# Fitting a minibinder to a Klebsiella tetratricopeptide repeat protein

A binder for this site has to cover greasy and aromatic side chains without stranding the charged groups scattered around them. Burying nonpolar surface is generally favorable, but stripping water from a charge is costly unless a partner replaces it. Here the target was a tetratricopeptide repeat protein from Klebsiella, possibly just one domain of it, and the binder was a 94-residue helical miniprotein.

Target sequence: MANSRVYYTSCDCYSTTSDRDSQLSKLKAAGENGDVEAQYALGLMYLYGEILDVDYQQAKIWYEKAAAQNDAQAQFELGVMNERGEGGNINTGQAITWFGLACKNGHKEGCKCQEYLLKSKGISE

Starting binder: DRERKERRLRAAERAAEILENALEGEKDPERRRALAQIIIAVDILENLIRKEPPDRERIRYLLADILRNLKEWFPDDEEPQRALEILEDLAEDV

Computed backbone of the complex, before any changes:
């Protein structure tokens, strides 16, 4: 069963088709053209390996594109990836930075994660 | 087994239907975006559940993310909270 629901992106490019390669192609094109929801979806797909094998480096690339457009959920996910060392070494400093950006953009759990990590490094005041 | 997989898929599909209906009524741009992102995650969840063998750890990880985002963006909304309850039961089943 390969048919996917129509996803709500600004271009409707992730739709119910019978061909997953075509869906991925459309999402990649939309993401390259700046569709932030497509960029986020690509990050998820590479992180969880739904269409493609898990590829943390590609997940980071796509999440970073969405985060550069202030997508708070993508910023939060980058924080989690850096805290877990997904696609590299654990980088708590970078995680704090991403969680702080997510917090600034309204992501409440990002605020909590940033505070927690600052406290664990002895930076809390 | 096959009965468990079908039960899990039905739960994810019901949650997705509820969230899609909530999206149709949501007018706030940020909340619409959050719902759309959660719906995408539920579709990925359905596909992970279909895989043989299922990667149980990834299913749990994705479910935790979905539940966290539902609580973050829709803590007081009746429809998303119904979807959250369904997905919480799914997480206990996995």
């Amino acid at each position: 069963m390969a048919n996917s629901r129509v996803y709500y992106t600004s271009c409707d490019c992730y739709s119910t088709t019978s061909d997953r390669d075509s869906q991925l192609s459309k999402l990649k094109a939309a993401g390259e053209n700046g569709d932030v929801e497509a960029q986020y979806a690509l990050g998820l797909m590479y992180l969880y390996g739904e269409i493609l094998d898990v590829d943390y480096q590609q997940a980071k690339i796509w999440y970073e594109k969405a985060a550069a457009q202030n997508d708070a959920q993508a910023q939060f996910e980058l924080g989690v990836m850096n805290e877990r060392g997904e696609g590299g070494n654990i980088n708590t400093g970078q995680a704090i930075t991403w969680f702080g950006l997510a917090c600034k953009n309204g992501h409440k759990e990002g605020c909590k994660c940033q505070e927690y990590l600052l406290k664990s490094k002895g930076i809390s005041e | 087994d096959r009965e468990r997989k079908e039960r899990r898929l039905r739960a994810a599909e019901r949650a997705a239907e509820i969230l899609e209906n909530a999206l149709e009524g949501e007018k706030d741009p940020e909340r619409r975006r959050a719902l759309a992102q959660i719906i995408i995650a539920v579709d990925i969840l359905e596909n992970l559940i279909r895989k043989e063998p299922p990667d149980r750890e990834r299913i749990r990880y994705l479910l935790a993310d979905i539940l966290r985002n539902l609580k973050e963006w829709f803590p007081d909304d009746e429809e998303p909270q119904r979807a959250l309850e369904i997905l919480e039961d799914l997480a206990e089943d996995v």

Every structure, and every verdict on whether a mutation helped, hurt or preserved binding, came from computation rather than measurement.

## Round 1: L62Y

Binder L62, in helix 3, rested against target Y48. With tyrosine there, the modelled interaction became far weaker, and the mutation was dropped. The variant could not be placed reliably, so its contacts are unknown. The larger, hydroxyl-bearing ring may not have fitted the space leucine occupied.

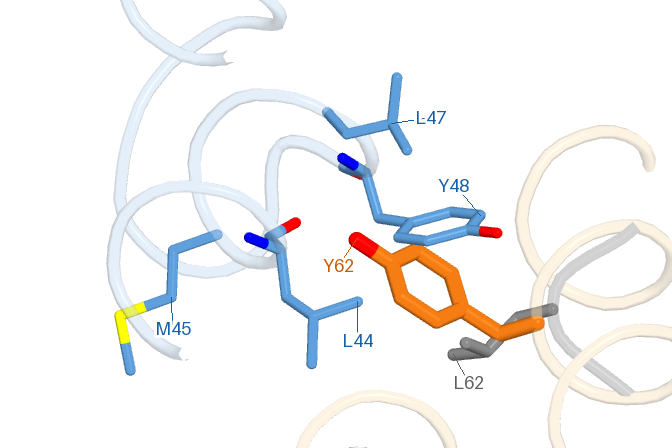
L62Y laid onto the earlier pose near target L44, M45, L47 and Y48, with the old side chain gray, the new one orange and target residues blue. The close-ups each come from a single predicted structure, whose polar contacts are dashed; the text goes by what most predictions agree on, which may be fewer bonds.

## Round 2: D43Q

In helix 2, binder D43 touched target Y7 and lay near the like charge of target E50. Glutamine left the modelled interaction essentially unchanged and was not kept. It still touched Y7 and hydrogen-bonded to the backbone of target V6. Apparently the repulsion it removed had cost little.

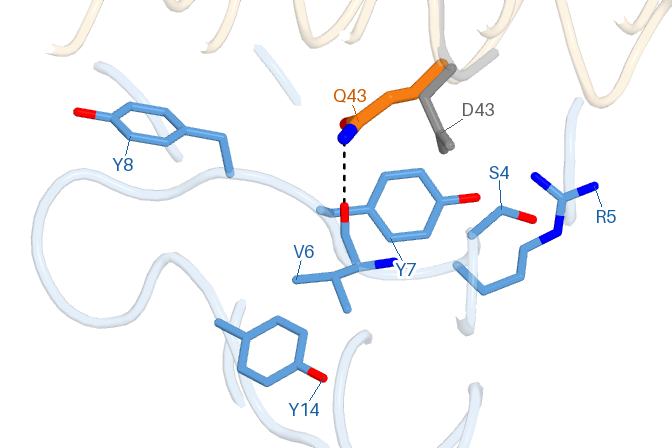
D43Q beside target R5, V6, Y7 and Y8.

## Round 3: D65Q

Binder D65, in helix 3, sat close to another acid, target E77. Changing it to glutamine strengthened the modelled interaction, giving a new best design so far. Q65 hydrogen-bonded to target Y40, Y48 and E77 and nestled against the latter two. Binder W73 also gained a hydrogen bond to target Q73, while binder R68 left target E109. A neutral amide can donate hydrogen bonds to a carboxylate, so it probably turned an unfavorable neighbor into a partner.

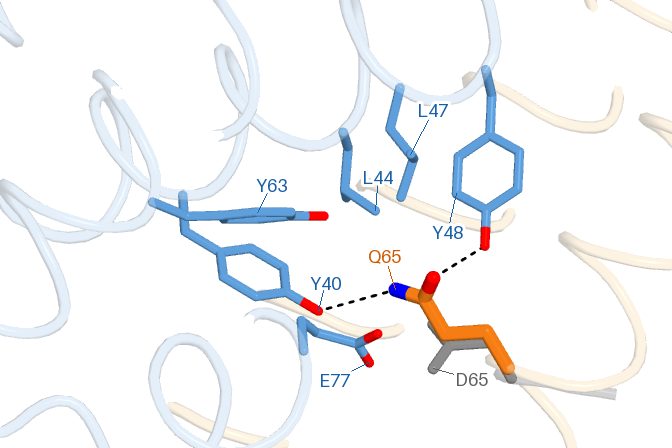
D65Q among target Y40, Y48 and E77.

## Round 4: L48R and K51L

Binder L48, in helix 2, only grazed target Y48, G49 and E50, while binder K51, in the following loop, hydrogen-bonded to the G49 backbone. Mutating both made no appreciable difference to the modelled interaction, and neither change was retained. R48 bonded to the backbone of target Y48 and G49, and L51 leaned on E50, but binder Q65 lost its hold on Y48. Gains and losses may have cancelled.

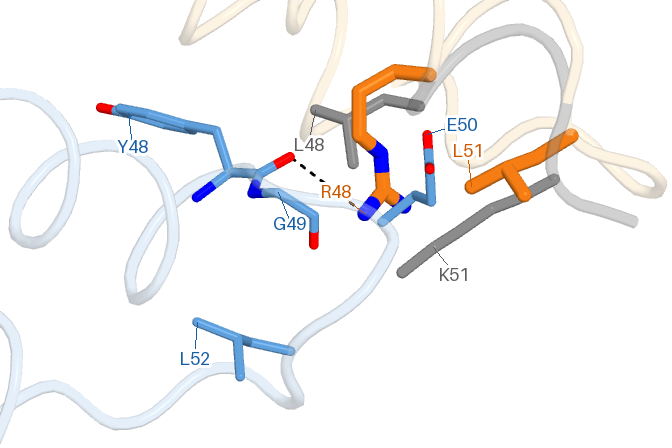
L48R and K51L near target Y48, G49 and E50.

## Round 5: R33N

Binder R33, in helix 2, lay against target V36 and formed a salt bridge with target D71. The modelled interaction was much weaker with asparagine, so arginine stayed. No dependable pose emerged. Being short and neutral, asparagine presumably supplied neither the reach nor the charge needed at this acidic edge.

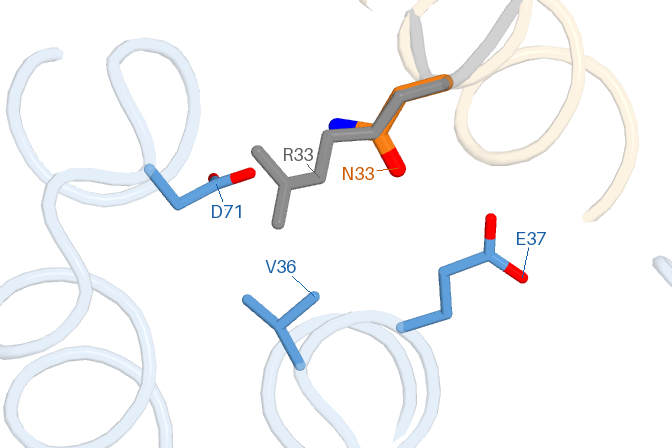
R33N laid onto the earlier pose near target V36, E37 and D71.

## Round 6: I44M

Binder I44, in helix 2, contacted target L44 and E50. Methionine weakened the modelled interaction and was discarded. It kept both neighbors and also reached target M45, but binder E20 lost its salt bridge to target R5, and binder Q65 no longer nestled against target Y48. The longer, more flexible chain may have fitted less well than branched isoleucine despite the added contact.

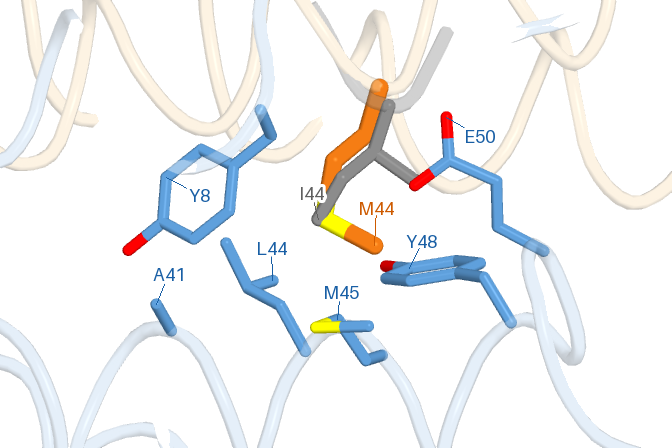
I44M near target L44, M45 and E50.

## Round 7: Y61R

In helix 3, binder Y61 touched and hydrogen-bonded to target R84. Replacing it with arginine made the modelled interaction far stronger, and this became the best design so far. R61 lay along target L47, Y48 and R84, hydrogen-bonded to Y48 and formed a salt bridge with target E86. Arginine combines a long hydrocarbon stem with a charged, hydrogen-bonding tip, and those contacts seem to have outweighed the nearby positive charge of R84.

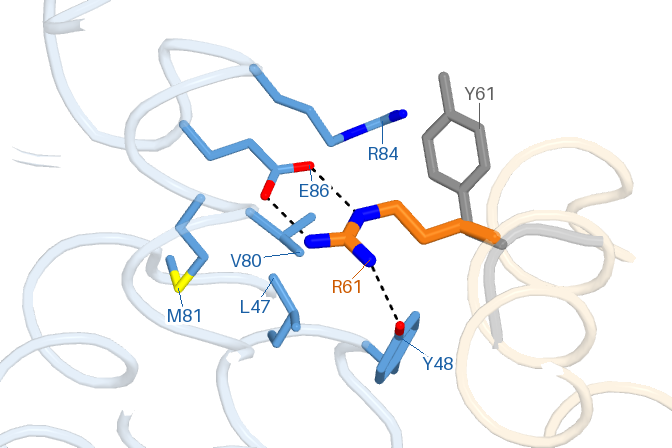
Y61R among target L47, Y48, R84 and E86.

## Round 8: Q37R

Binder Q37, in helix 2, touched target Y40 and Q73 and hydrogen-bonded to target D71 and Q73. A stronger modelled interaction followed the switch to arginine, which was carried forward. R37 kept the Y40 contact and the Q73 hydrogen bond, and formed salt bridges with target E37 and D71. A positive charge between these acids was the likely benefit, even though binder W73 lost its bond to target Q73.

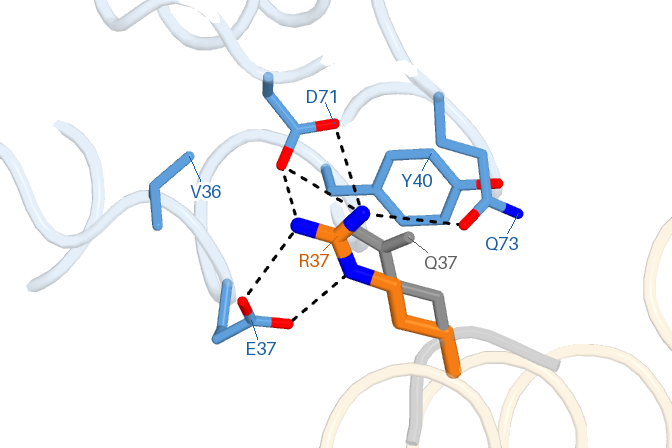
Q37R near target E37, Y40, D71 and Q73.

## Round 9: R37N

Binder R37, now bridging target E37 and D71, was changed to asparagine. The modelled interaction weakened, and the arginine remained. N37 still contacted target Y40 and bonded to target Q73, but its salt bridges were gone, as was the one from binder R33 to target E37. This supported the inference that charge and reach were useful here.

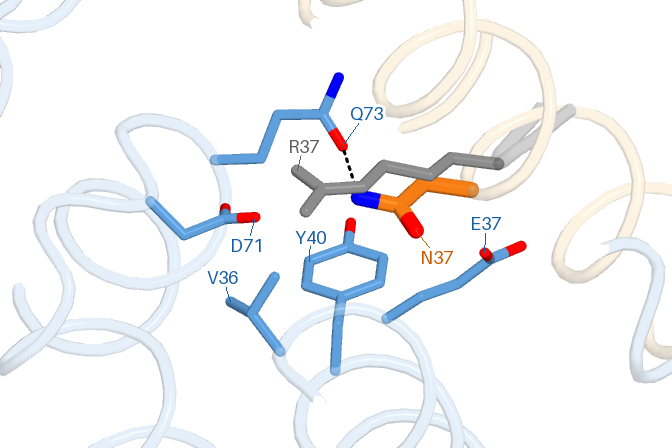
R37N near target E37, Y40, D71 and Q73.

## Round 10: E72R

Binder E72, in helix 3, touched target H107 and K108 and hydrogen-bonded to the backbone of target K108 and E109. Reversing its charge left the modelled interaction about as strong as before, and the mutation was set aside. R72 retained only the H107 contact, and binder Q65 lost its bond to target E77, although binder R58 gained one to the backbone of target L47. The contacts do not readily explain this tolerance.

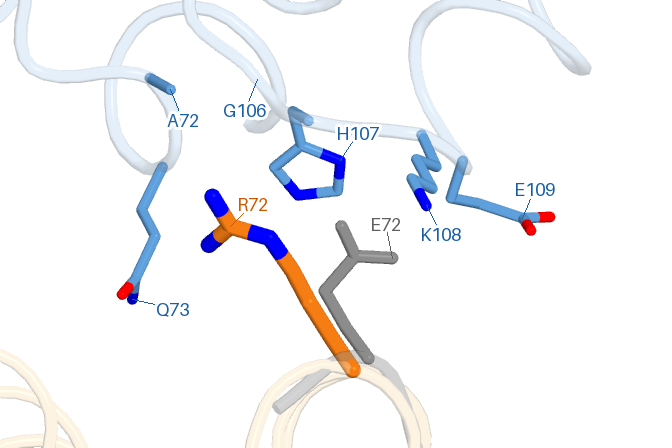
E72R beside target H107, K108 and E109.

## Round 11: D43E

In the best design so far, binder D43 formed a salt bridge with target R5. Lengthening it to glutamate had no clear effect on the modelled interaction, so aspartate stayed. E43 touched R5 without the salt bridge. Together with round 2, this suggested that position 43 contributed little.

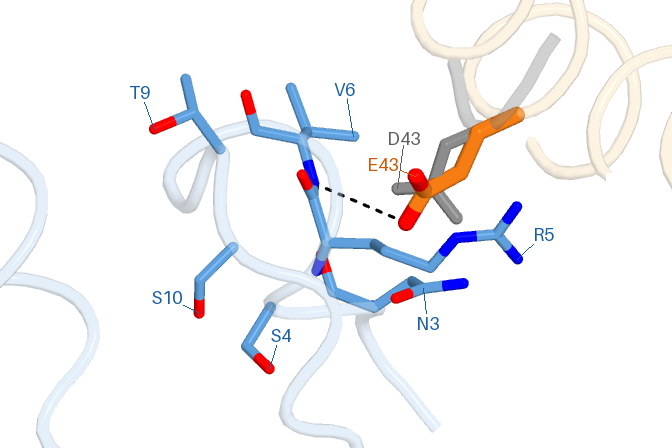
D43E beside target S4, R5 and V6.

## Round 12: R58F

Binder R58, in helix 3, rested on target Y48 and V54 and hydrogen-bonded to the Y48 backbone. With phenylalanine the modelled interaction got weaker, and the change was rejected. F58 touched the same residues, but its ring could not supply the hydrogen bond, a plausible cause of the decline. Binder Q65 and E72 also lost contacts.

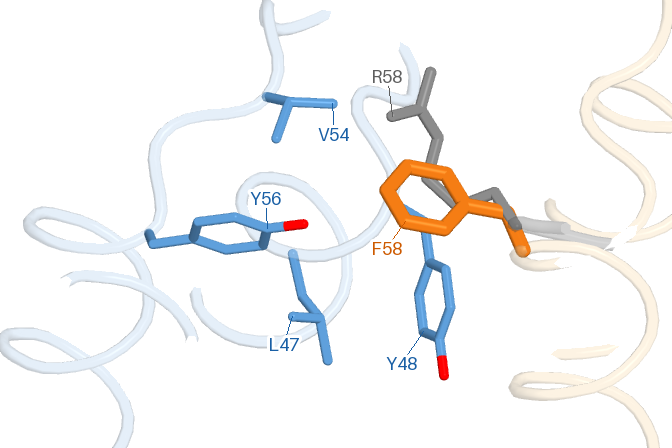
R58F near target L47, Y48 and V54.

## Round 13: R61Y

Binder R61, which contacted target L47, Y48 and R84 and paired with target E86, was returned to tyrosine. The modelled interaction weakened sharply, so R61 was retained. Y61 touched Y48, R84 and E86 and even hydrogen-bonded to E86, but lacked the salt bridge, the L47 contact and the bond to Y48. As in round 7, a neutral ring appeared a poor substitute for arginine.

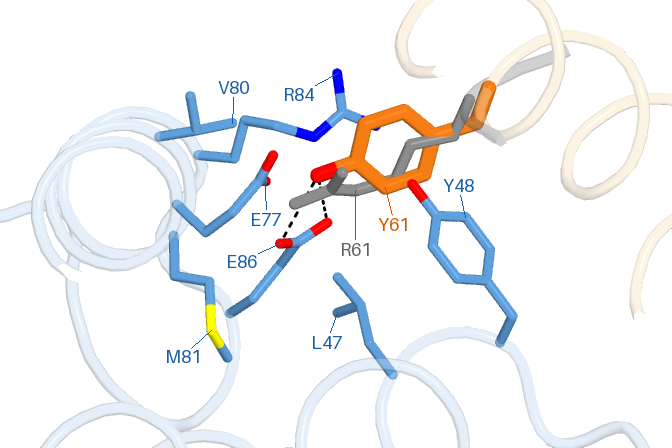
R61Y among target L47, Y48, R84 and E86.

## Round 14: L23F and R37S

Binder L23, in helix 1, had no consistent target contact, whereas binder R37 engaged target E37, Y40, D71 and Q73. Mutating both left the modelled interaction roughly level, and the pair was not adopted. S37 kept only Y40, while F23 met target V6 and Y8. Binder A36 and I39 also reached Y8, and the salt bridges to target R5 disappeared. New nonpolar contacts may have offset the lost charge pairs, so this did not show that R37 was dispensable.

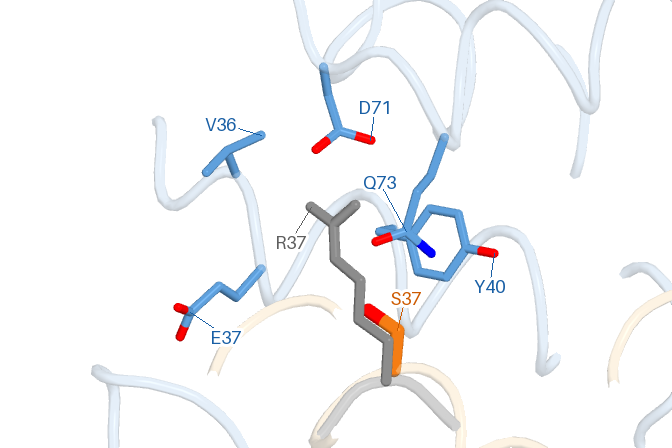
R37S near target E37, Y40, D71 and Q73.

## Round 15: I40F and L48Q

In helix 2, binder I40 touched target T9, and binder L48 touched target Y48. Together, the mutations strengthened the modelled interaction and gave a new best design so far. F40 settled against target A41, L44 and M45, while Q48 hydrogen-bonded to the Y48 backbone. An aromatic ring suits that nonpolar patch, and an amide suits an exposed backbone group, but neither mutation was tested alone, so the credit cannot be divided.

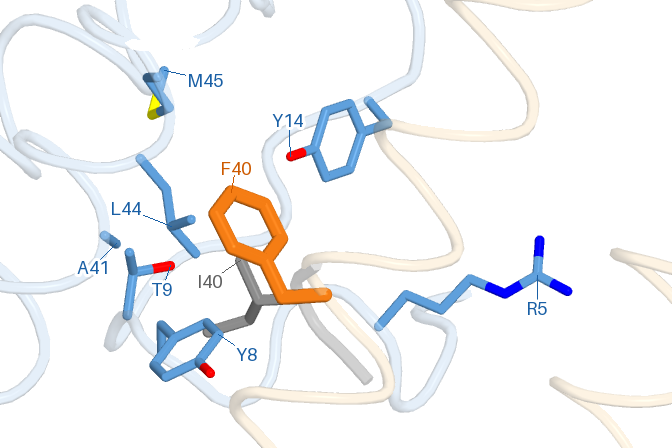
I40F near target T9, A41, L44 and M45.

## Round 16: E13Y and I44H

Binder E13, in helix 1, made no lasting target contact, and binder I44 lay against target L44 and E50. The double mutant had a far weaker modelled interaction and was discarded. Its pose shifted, with Y13 just brushing target N3 and H44 keeping both neighbors while hydrogen-bonding to E50. A polar ring beside L44 may have been costly, although E13Y could have contributed.

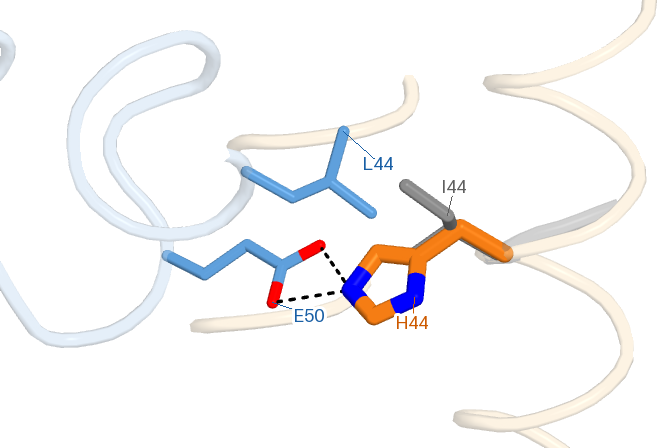
I44H near target L44 and E50, with the old binder laid onto the new pose.

## The final design

The overall best came from round 15 and carried Q37R, I40F, L48Q, Y61R and D65Q. Its interface was predicted with confidence, and its modelled interaction was far stronger than that of the starting binder.

Final binder: DRERKERRLRAAERAAEILENALEGEKDPERRRALARIIFAVDILENQIRKEPPDRERIRRLLAQILRNLKEWFPDDEEPQRALEILEDLAEDV

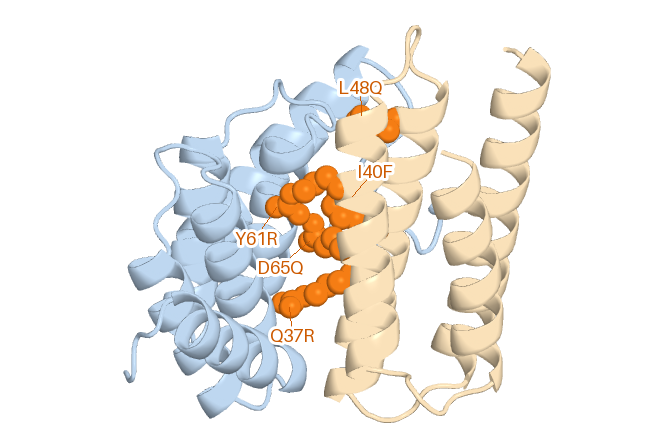
The final complex, with the target pale blue, the binder pale orange and side chains that differ from the start shown as orange spheres.

## What this target wants from a binder

The predictions favored a nonpolar center surrounded by long polar side chains, presented by binder helices 2 and 3. Binder F40 and I44 covered the patch around target L44, and binder L62 rested on target Y48. That tyrosine was a hub, also engaged by binder Q48, R58, R61 and Q65. The support for F40 and Q48 applied only to the pair.

Around this center, the predictions favored arginine at binder position 61, reaching target E86, and at 33 and 37, facing the acidic edge formed by target E37 and D71. They also preferred arginine to phenylalanine at 58, and glutamine to aspartate at 65, opposite target E77. Binder positions 43 and 72 tolerated the changes tried.

The modelled results argued against shortening binder R33 or R37 to asparagine, placing the tested aromatic rings at 58, 61 or 62, and replacing I44 with methionine or, less certainly, histidine. They favored side chains that fitted the space and complemented nearby charges, since an added contact alone did not ensure stronger predicted binding.